Designing a nanobody against CbiX

The binder covers an alanine-rich helix on the cobalamin biosynthesis protein CbiX from Betaproteobacteria, along with the loop and short strand that follow it and part of a second helix. Charged and polar side chains border this largely nonpolar patch. The binder is a nanobody of 116 residues.

Target sequence: MTDHAIVLFAHGSRDPLWRAPMEAVAARIAAQQPRRPVACAYLELCAPALPEAVAQLVAQGARQVTVVPMFLGTGKHAREDLPVLVQQLRTAHTGVQFNVQTAIGEDPRMTALMAEIACESSPS

Starting binder: QLQLVESGGGLVQAGGSLRLSCTASGSVYGWGWFRQGPGKEREFVAYIIWSGGITYYADSVKGRFTISRDNAKNTLYLQMNSLKSEDTAVYYCAAFEGPVWLYNVWGKGTRVTVSS

The two are predicted to dock like this:
């Protein structure tokens, strides 16, 4: 097991099917990198919250945690809530390095893929 | 303490079919199939996740293999159709027990040999 873990951080929903895409990404990472711990964490409406997910990863030996905001855009939650949560995590886990990526939907590779998918519908 | 037991491996001709089974001794959060061919690293084959039953397949097996589960028997299946010589491998069932996505429980494996 590596000590560098990934947290896929998303808004959350009471509907379990809403979480399925996040869990599919986590499962794909775990399948491709079987020594890398991955967790999904949610801002609200379902468990686990970000602090709980990070605590579980740290308990399993994580010493670096990358937070991937699973947002299409940088809204108020990404600009305001996430930095506060991450600072609280740094204070709670003083031996752990936290990195926060840009929201995944703002990556140009995601823009290109979404555009390709949107244009691939069959004329049949 | 969680144990996974695979079965159903064997010798089969190219183009043939085989069904693998994996029985778990307790609750699993998620599970899937991996394989290791001769002289190769262990590679992912297919998974099924607990919530929603979403499945995912490696590109090399998509359309030929089907993963499924029977919750009453606590058993995971892999239906392998249109088998090719490159599918020759030891097939492993793997699982994780908690919300961290880390396959930390592995079966001993079942050997599949595809002859031409």
């Amino acid at each position: 097991m590596t000590d560098h873990a990934i947290v896929l951080f998303a808004h959350g929903s009471r509907d379990p099917l809403w979480r399925a895409p996040m869990e599919a990404v986590a499962a794909r990472i775990a399948a491709q990198q079987p020594r890398r711990p991955v967790a999904c964490a949610y801002l609200e409406l379902c468990a686990p919250a970000l602090p709980e997910a990070v605590a579980q990863l740290v308990a399993q030996g994580a010493r670096q945690v990358t937070v991937v905001p699973m947002f299409l855009g940088t809204g108020k939650h990404a600009r305001e809530d996430l930095p506060v949560l991450v600072q609280q995590l740094r204070t709670a886990h003083t031996g752990v390095q936290f990195n926060v990526q840009t929201a995944i939907g703002e990556d140009p590779r995601m823009t290109a893929l979404m555009a390709e998918i949107a244009c691939e519908s069959s004329p049949s | 303490q969680l144990q996974l037991v695979e079965s159903g491996g064997g010798l089969v001709q190219a183009g043939g079919s085989l069904r693998l089974s994996c029985t778990a001794s307790g609750s699993v959060y998620g599970w899937g199939w991996f394989r290791q061919g001769p002289g190769k690293e262990r590679e992912f084959v297919a998974y099924i996740i607990w919530s929603g039953g979403i499945t995912y397949y490696a590109d090399s097996v998509k359309g030929r293999f089907t993963i499924s589960r029977d919750n009453a028997k606590n058993t995971l299946y892999l239906q392998m159709n249109s088998l090719k010589s490159e599918d020759t491998a030891v097939y492993y069932c793997a699982a994780f027990e908690g919300p961290v996505w880390l396959y930390n429980v592995w079966g001993k494996g079942t050997r599949v040999t595809v002859s031409s």

All structures and outcomes here are model predictions, not experimental measurements. Numbering runs sequentially along each chain, without an antibody scheme. Each mutant is made from the baseline, the best binder so far, and compared with it.

Binder Leu102 rests against target Met1 and Arg35. Which is predicted to bind more strongly, the Leu102Arg mutant or the baseline?

Result: The baseline. The mutant cannot be placed reliably on the target, so there are no contacts to interpret. A positive charge may be unwelcome beside target Arg35.

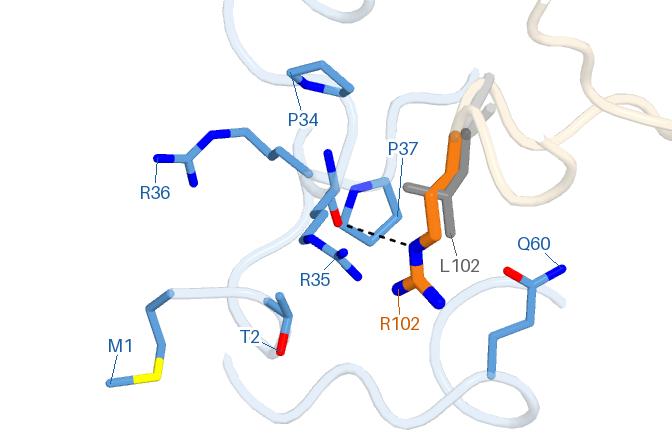
Leu102Arg near target Met1, Arg35 and Pro37, with the old side chain gray, the new one orange and target residues blue. Each close-up shows one of several predicted models, with close polar atoms joined by dashes; only those that persist from model to model count as bonds in the text.

Binder Trp101 touches target Glu23, Ala26, Ala27 and Val38, and shares a backbone hydrogen bond with that valine. How does Trp101Tyr alter the interaction?

Result: The predicted interaction is enhanced, and this mutant becomes the baseline. Tyrosine keeps the same contacts, while binder Tyr47 gains one with target Arg28. The smaller ring may let the binder settle better against the helix.

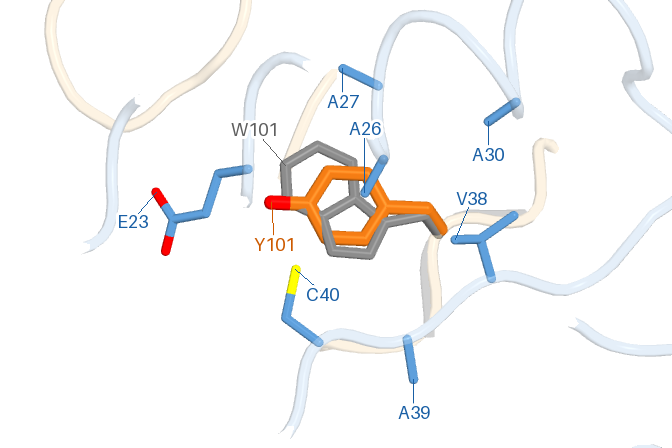
Trp101Tyr beside target Glu23, Ala26, Ala27 and Val38.

Binder Tyr29 has no lasting target contact, binder Ile49 grazes target Ala24 and Ala27, and binder Pro99 grazes target Val38 and Gln56. Would Tyr29Ser, Ile49Leu and Pro99Ile together be a step backward?

Result: No, a predicted step forward, and all three are kept. Leu49 meets target Glu23 and Ala27, and Ile99 meets target Pro48, Ala53 and Gln56, though binder Phe34 leaves target Ala31. Fuller packing probably helps, but no single change can take the credit.

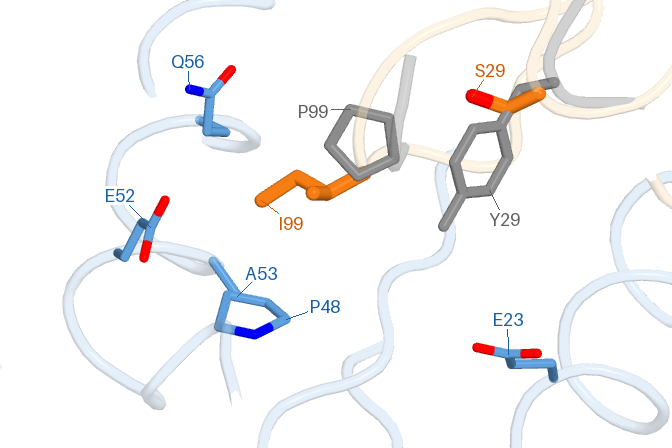
Pro99Ile and Tyr29Ser, with target Pro48, Ala53 and Gln56.

Binder Trp50 makes no consistent contact with the target. What consequence does Trp50Val have?

Result: Predicted binding becomes stronger, and the change joins the baseline. Valine makes no consistent contact either, but binder Ile54 picks up target Ala20. The benefit is presumably indirect.

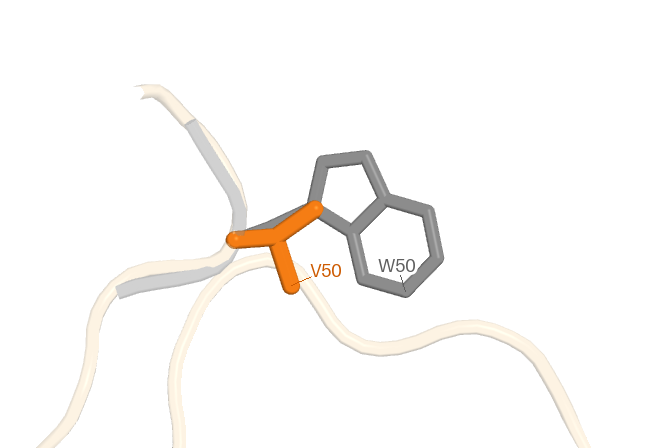
Trp50Val, with no target residue near enough to draw.

Binder Leu49 lies against target Glu23 and Ala27. Does Leu49Phe disrupt the association?

Result: Yes, the modelled association is severely disrupted. Phenylalanine keeps only target Glu23. Binder Tyr47 loses target Ala31 and its hydrogen bond to the backbone of target Arg28, and binder Ile54 loses target Ala24. The ring seems too bulky, pushing its neighbours off the helix.

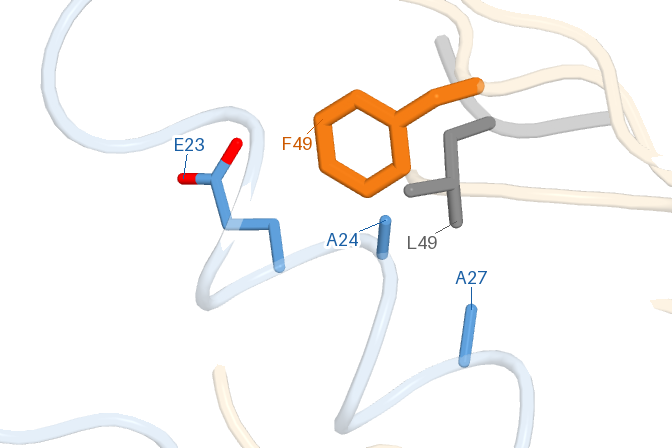
Leu49Phe beside target Glu23, Ala24 and Ala27.

Binder Tyr103 covers target Ala30. Which is expected to bind more strongly, Tyr103Phe or the baseline?

Result: Neither; they look equivalent, so the baseline stays. Phenylalanine covers target Ala30 and Ala31, and binder Tyr56 gains a hydrogen bond to target Gln32. The hydroxyl of binder Tyr103 appears dispensable.

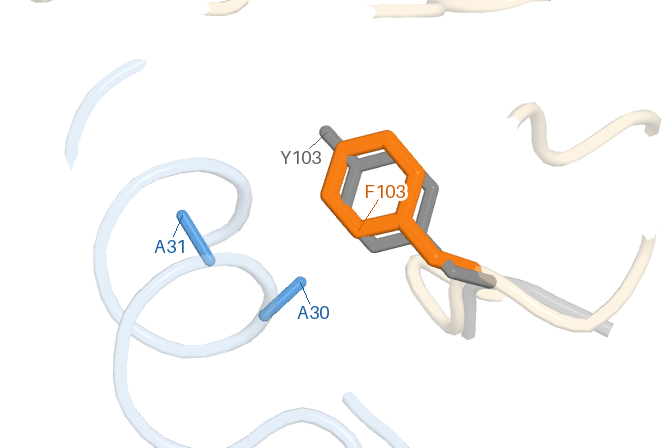
Tyr103Phe beside target Ala30 and Ala31.

How does Tyr103Glu, replacing the same ring over target Ala30, alter the interaction?

Result: The predicted interaction is greatly diminished. Glutamate forms a backbone hydrogen bond with target Pro34 but leaves Ala30. Binder Leu49 and Phe96 gain helix contacts, while binder Phe44 and Tyr47 lose theirs with target Ala31 and Arg28, respectively. A carboxylate is probably a poor cover for an alanine methyl group.

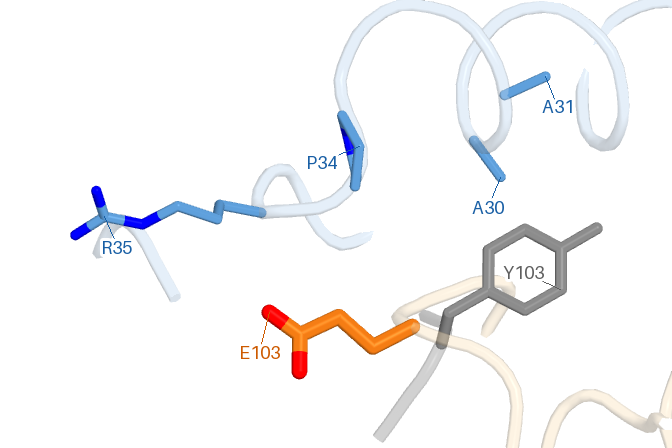
Tyr103Glu beside target Ala30, Ala31 and Pro34.

In the baseline, binder Ile99 touches target Pro48, Glu52, Ala53 and Gln56. Binder Tyr101 touches target Ala26, Ala27 and Val38, and binder Tyr103 touches target Ala30. Would Ile99Phe, Tyr101Met and Tyr103Leu be a step backward?

Result: Yes, predicted binding worsens sharply. Phe99 is left with target Pro48 and a backbone hydrogen bond to Gln56. Met101 preserves the old contacts, Leu103 only brushes target Ala30 and Pro34, and binder Tyr47 loses target Arg28 and Ala31. Poorer packing is a likely cause, though the changes cannot be separated.

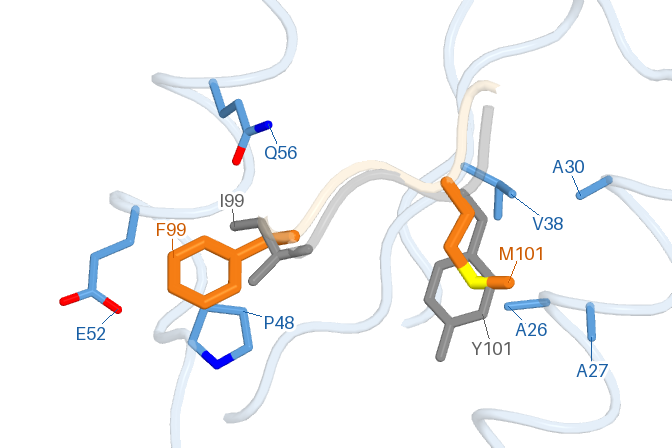
Tyr101Met and Ile99Phe, with target Ala26, Val38, Pro48 and Gln56.

Binder Val100 nestles among target Pro37, Gln56, Leu57 and Gln60. What consequence does Val100Tyr have?

Result: Computed binding becomes much weaker. Tyrosine retains only target Gln60. Despite new helix contacts elsewhere, binder Tyr101 loses packing against target Ala27 and Val38, and binder Leu102 loses target Arg35. The hollow that holds valine is probably too small for the ring.

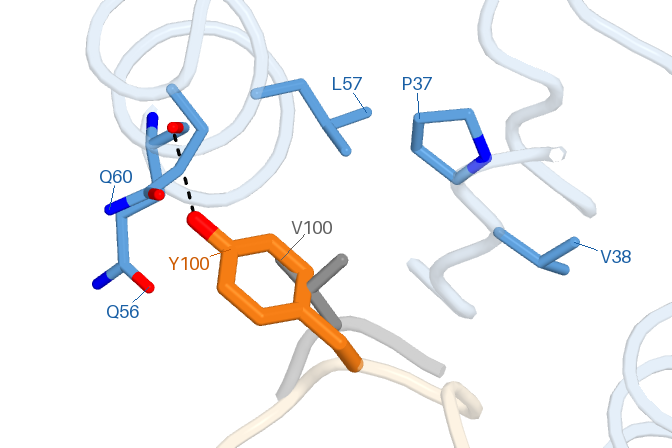
Val100Tyr beside target Pro37, Gln56, Leu57 and Gln60.

Binder Tyr47 spans target Ala27, Arg28 and Ala31, binder Leu49 meets target Glu23 and Ala27, and binder Leu102 meets target Met1, Arg35 and Pro37. Do Tyr47Leu, Leu49Lys and Leu102Lys disrupt the association?

Result: Yes, the predicted disruption is large. Lys49 forms a salt bridge with target Glu23 but leaves Ala27. Leu47 keeps only target Ala27, Lys102 loses target Met1, and binder Ile54 loses target Ala24. The charge pair apparently cannot repay the lost packing.

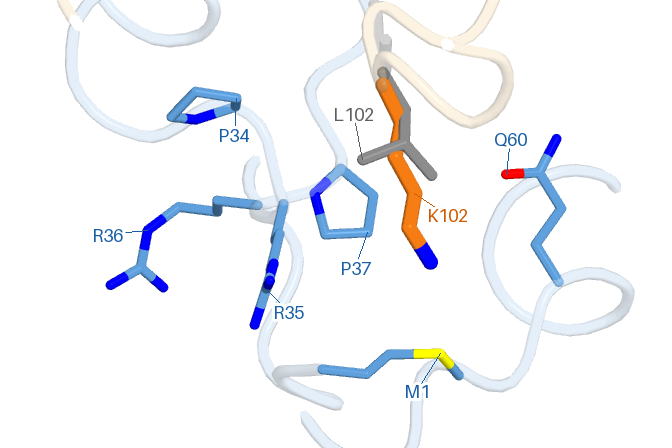
Leu102Lys beside target Met1, Arg35 and Pro37.

Binder Phe96 has no stable contact with the target. Which is predicted to bind more strongly, Phe96Tyr or the baseline?

Result: Neither, and the baseline is retained. Tyrosine just skims target Ala27, probably too lightly to matter.

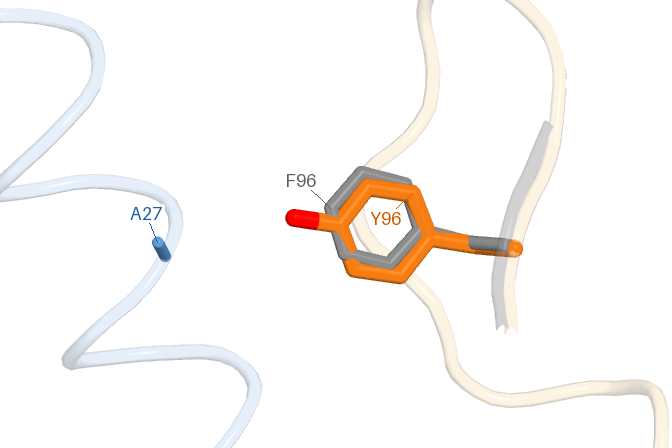
Phe96Tyr near target Ala27.

Binder Ser51 grazes target Glu23, binder Ile54 covers target Ala20 and Ala24, and binder Leu102 meets target Met1, Arg35 and Pro37. How do Ser51Thr, Ile54Leu and Leu102Val alter the interaction?

Result: The modelled interaction is essentially unaltered, and none is kept. Thr51 has no lasting contact, and Leu54 retains only target Ala24. Val102 adds target Arg36 to the old contacts, and binder Tyr103 gains packing and a backbone hydrogen bond with target Pro34. Small gains and losses may cancel.

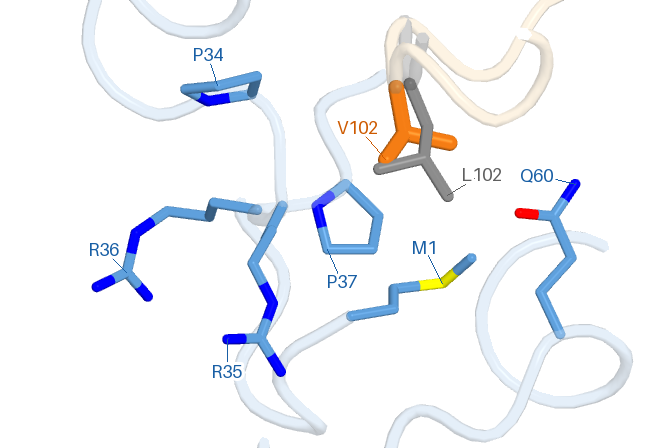
Leu102Val beside target Met1, Arg35, Arg36 and Pro37.

Binder Ile54 sits on target Ala20 and Ala24, binder Tyr101 on target Ala26, Ala27 and Val38, and binder Leu102 on target Met1, Arg35 and Pro37. Would Ile54Asn, Tyr101Pro and Leu102Arg be a step backward?

Result: Yes, predicted binding is far worse, and no trustworthy complex emerges. Proline lacks an amide hydrogen and could spoil the backbone pairing with target Val38, but Leu102Arg was already unfavorable alone, so the blame is uncertain.

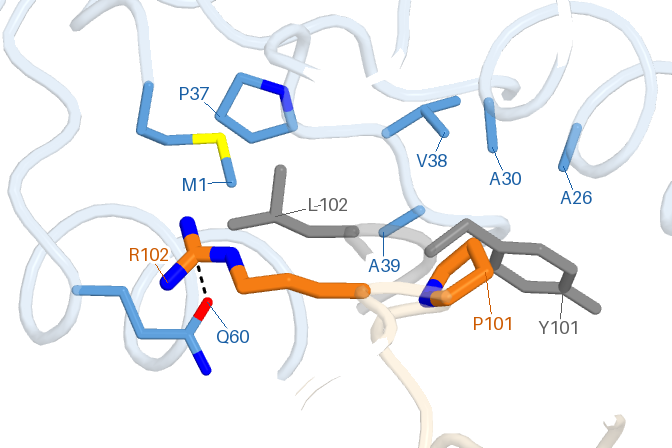
Tyr101Pro and Leu102Arg, with target Met1, Ala26, Pro37 and Val38.

Binder Tyr56 leans on target Arg28 and hydrogen bonds to it. Binder Ile99 meets target Pro48, Glu52, Ala53 and Gln56, and binder Leu102 meets target Met1, Arg35 and Pro37. What consequence do Tyr56Trp, Ile99Ala and Leu102Lys have?

Result: Binding is expected to be much weaker. Trp56 still touches target Arg28, but neither it nor binder Tyr47 hydrogen bonds there. Ala99 makes only glancing contacts and Lys102 loses target Met1, though binder Phe34 gains target Ala31. Any of these losses could contribute.

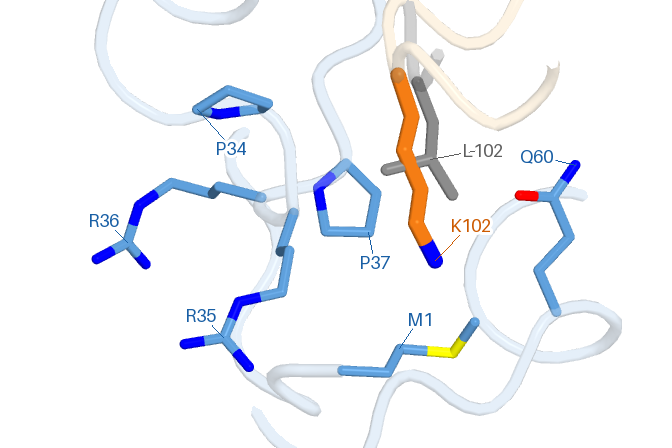
Leu102Lys near target Met1, Arg35 and Pro37.

Binder Tyr101 bridges target Ala26, Ala27 and Val38. Does Tyr101Val disrupt the association?

Result: Yes, the predicted association suffers badly. Valine keeps the backbone hydrogen bond with target Val38 but no longer reaches Ala27, while binder Phe34 gains target Ala31. Backbone pairing seems insufficient without a side chain large enough to cover the helix.

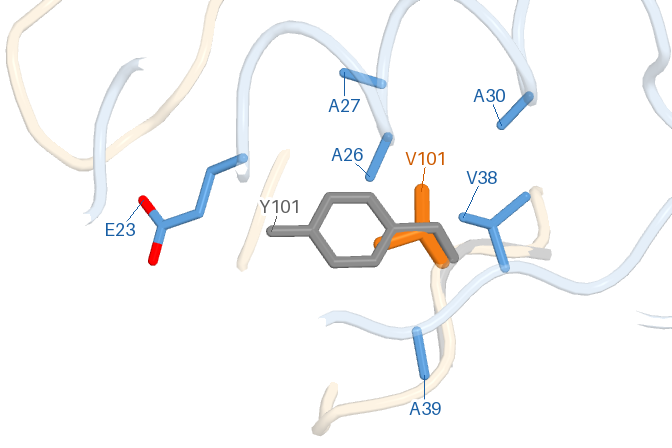
Tyr101Val beside target Ala26, Ala27 and Val38.

Binder Ile99 fits against target Pro48, Glu52, Ala53 and Gln56. Which is predicted to bind more strongly, Ile99Ser or the baseline?

Result: The baseline. Serine trades all that packing for a hydrogen bond to target Gln56, which probably earns little because water can supply the same bond.

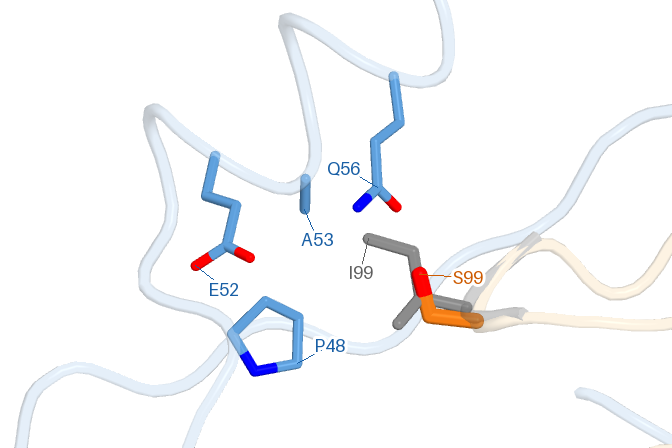
Ile99Ser beside target Pro48, Glu52, Ala53 and Gln56.

Binder Tyr47 lies across target Ala27, Arg28 and Ala31 and hydrogen bonds to that arginine's backbone. How does Tyr47Leu alone alter the interaction?

Result: The computed interaction is about the same, and the baseline stands. Leucine touches only target Ala27, but binder Tyr56 gains target Ala31 and a hydrogen bond to Gln32, perhaps compensating. This suggests that the earlier mutant containing Tyr47Leu suffered from one or both of its lysines.

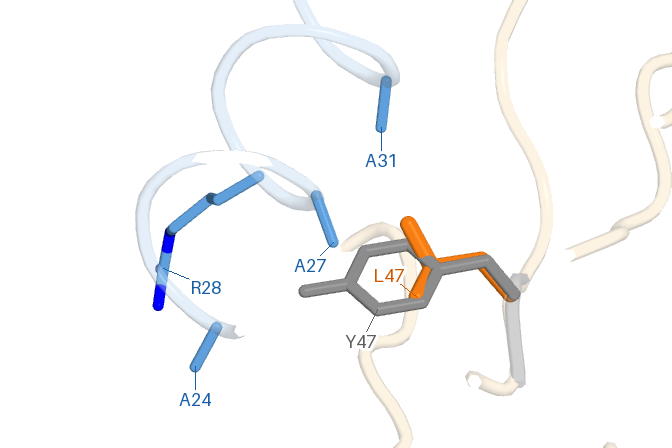
Tyr47Leu beside target Ala27, Arg28 and Ala31.

The best design overall carries Tyr29Ser, Ile49Leu, Trp50Val, Pro99Ile and Trp101Tyr. It is predicted to bind far better than the starting binder, and its interface is modelled with confidence.

Final binder: QLQLVESGGGLVQAGGSLRLSCTASGSVSGWGWFRQGPGKEREFVAYILVSGGITYYADSVKGRFTISRDNAKNTLYLQMNSLKSEDTAVYYCAAFEGIVYLYNVWGKGTRVTVSS

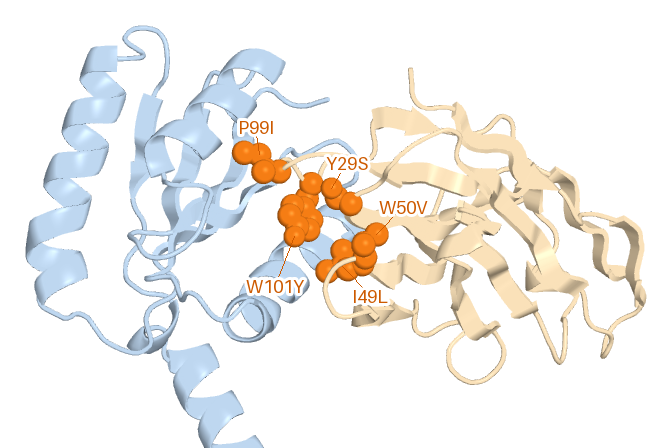
The final complex, with the target pale blue, the binder pale orange and side chains that differ from the start as orange spheres.

Against this target, the predictions favor close-fitting, largely nonpolar side chains, especially at binder positions 99 to 103. Isoleucine suits 99, against target Pro48 and the second helix, and compact valine suits 100. Position 101 does best with tyrosine, ahead of tryptophan and valine, with its backbone paired to target Val38. Position 102 favors leucine, with valine tolerated in one combination, and 103 takes tyrosine or phenylalanine over target Ala30. Along the alanine-rich helix, binder Tyr47, Leu49, Ile54 and Tyr56 complete the interface. Leucine also serves at 47, and valine is preferred to tryptophan at 50.

The predictions argue against large rings at binder positions 49 and 100, small side chains at 99 and 101, arginine at 102 and glutamate at 103. They also discourage giving up snug packing for a lone hydrogen bond or salt bridge.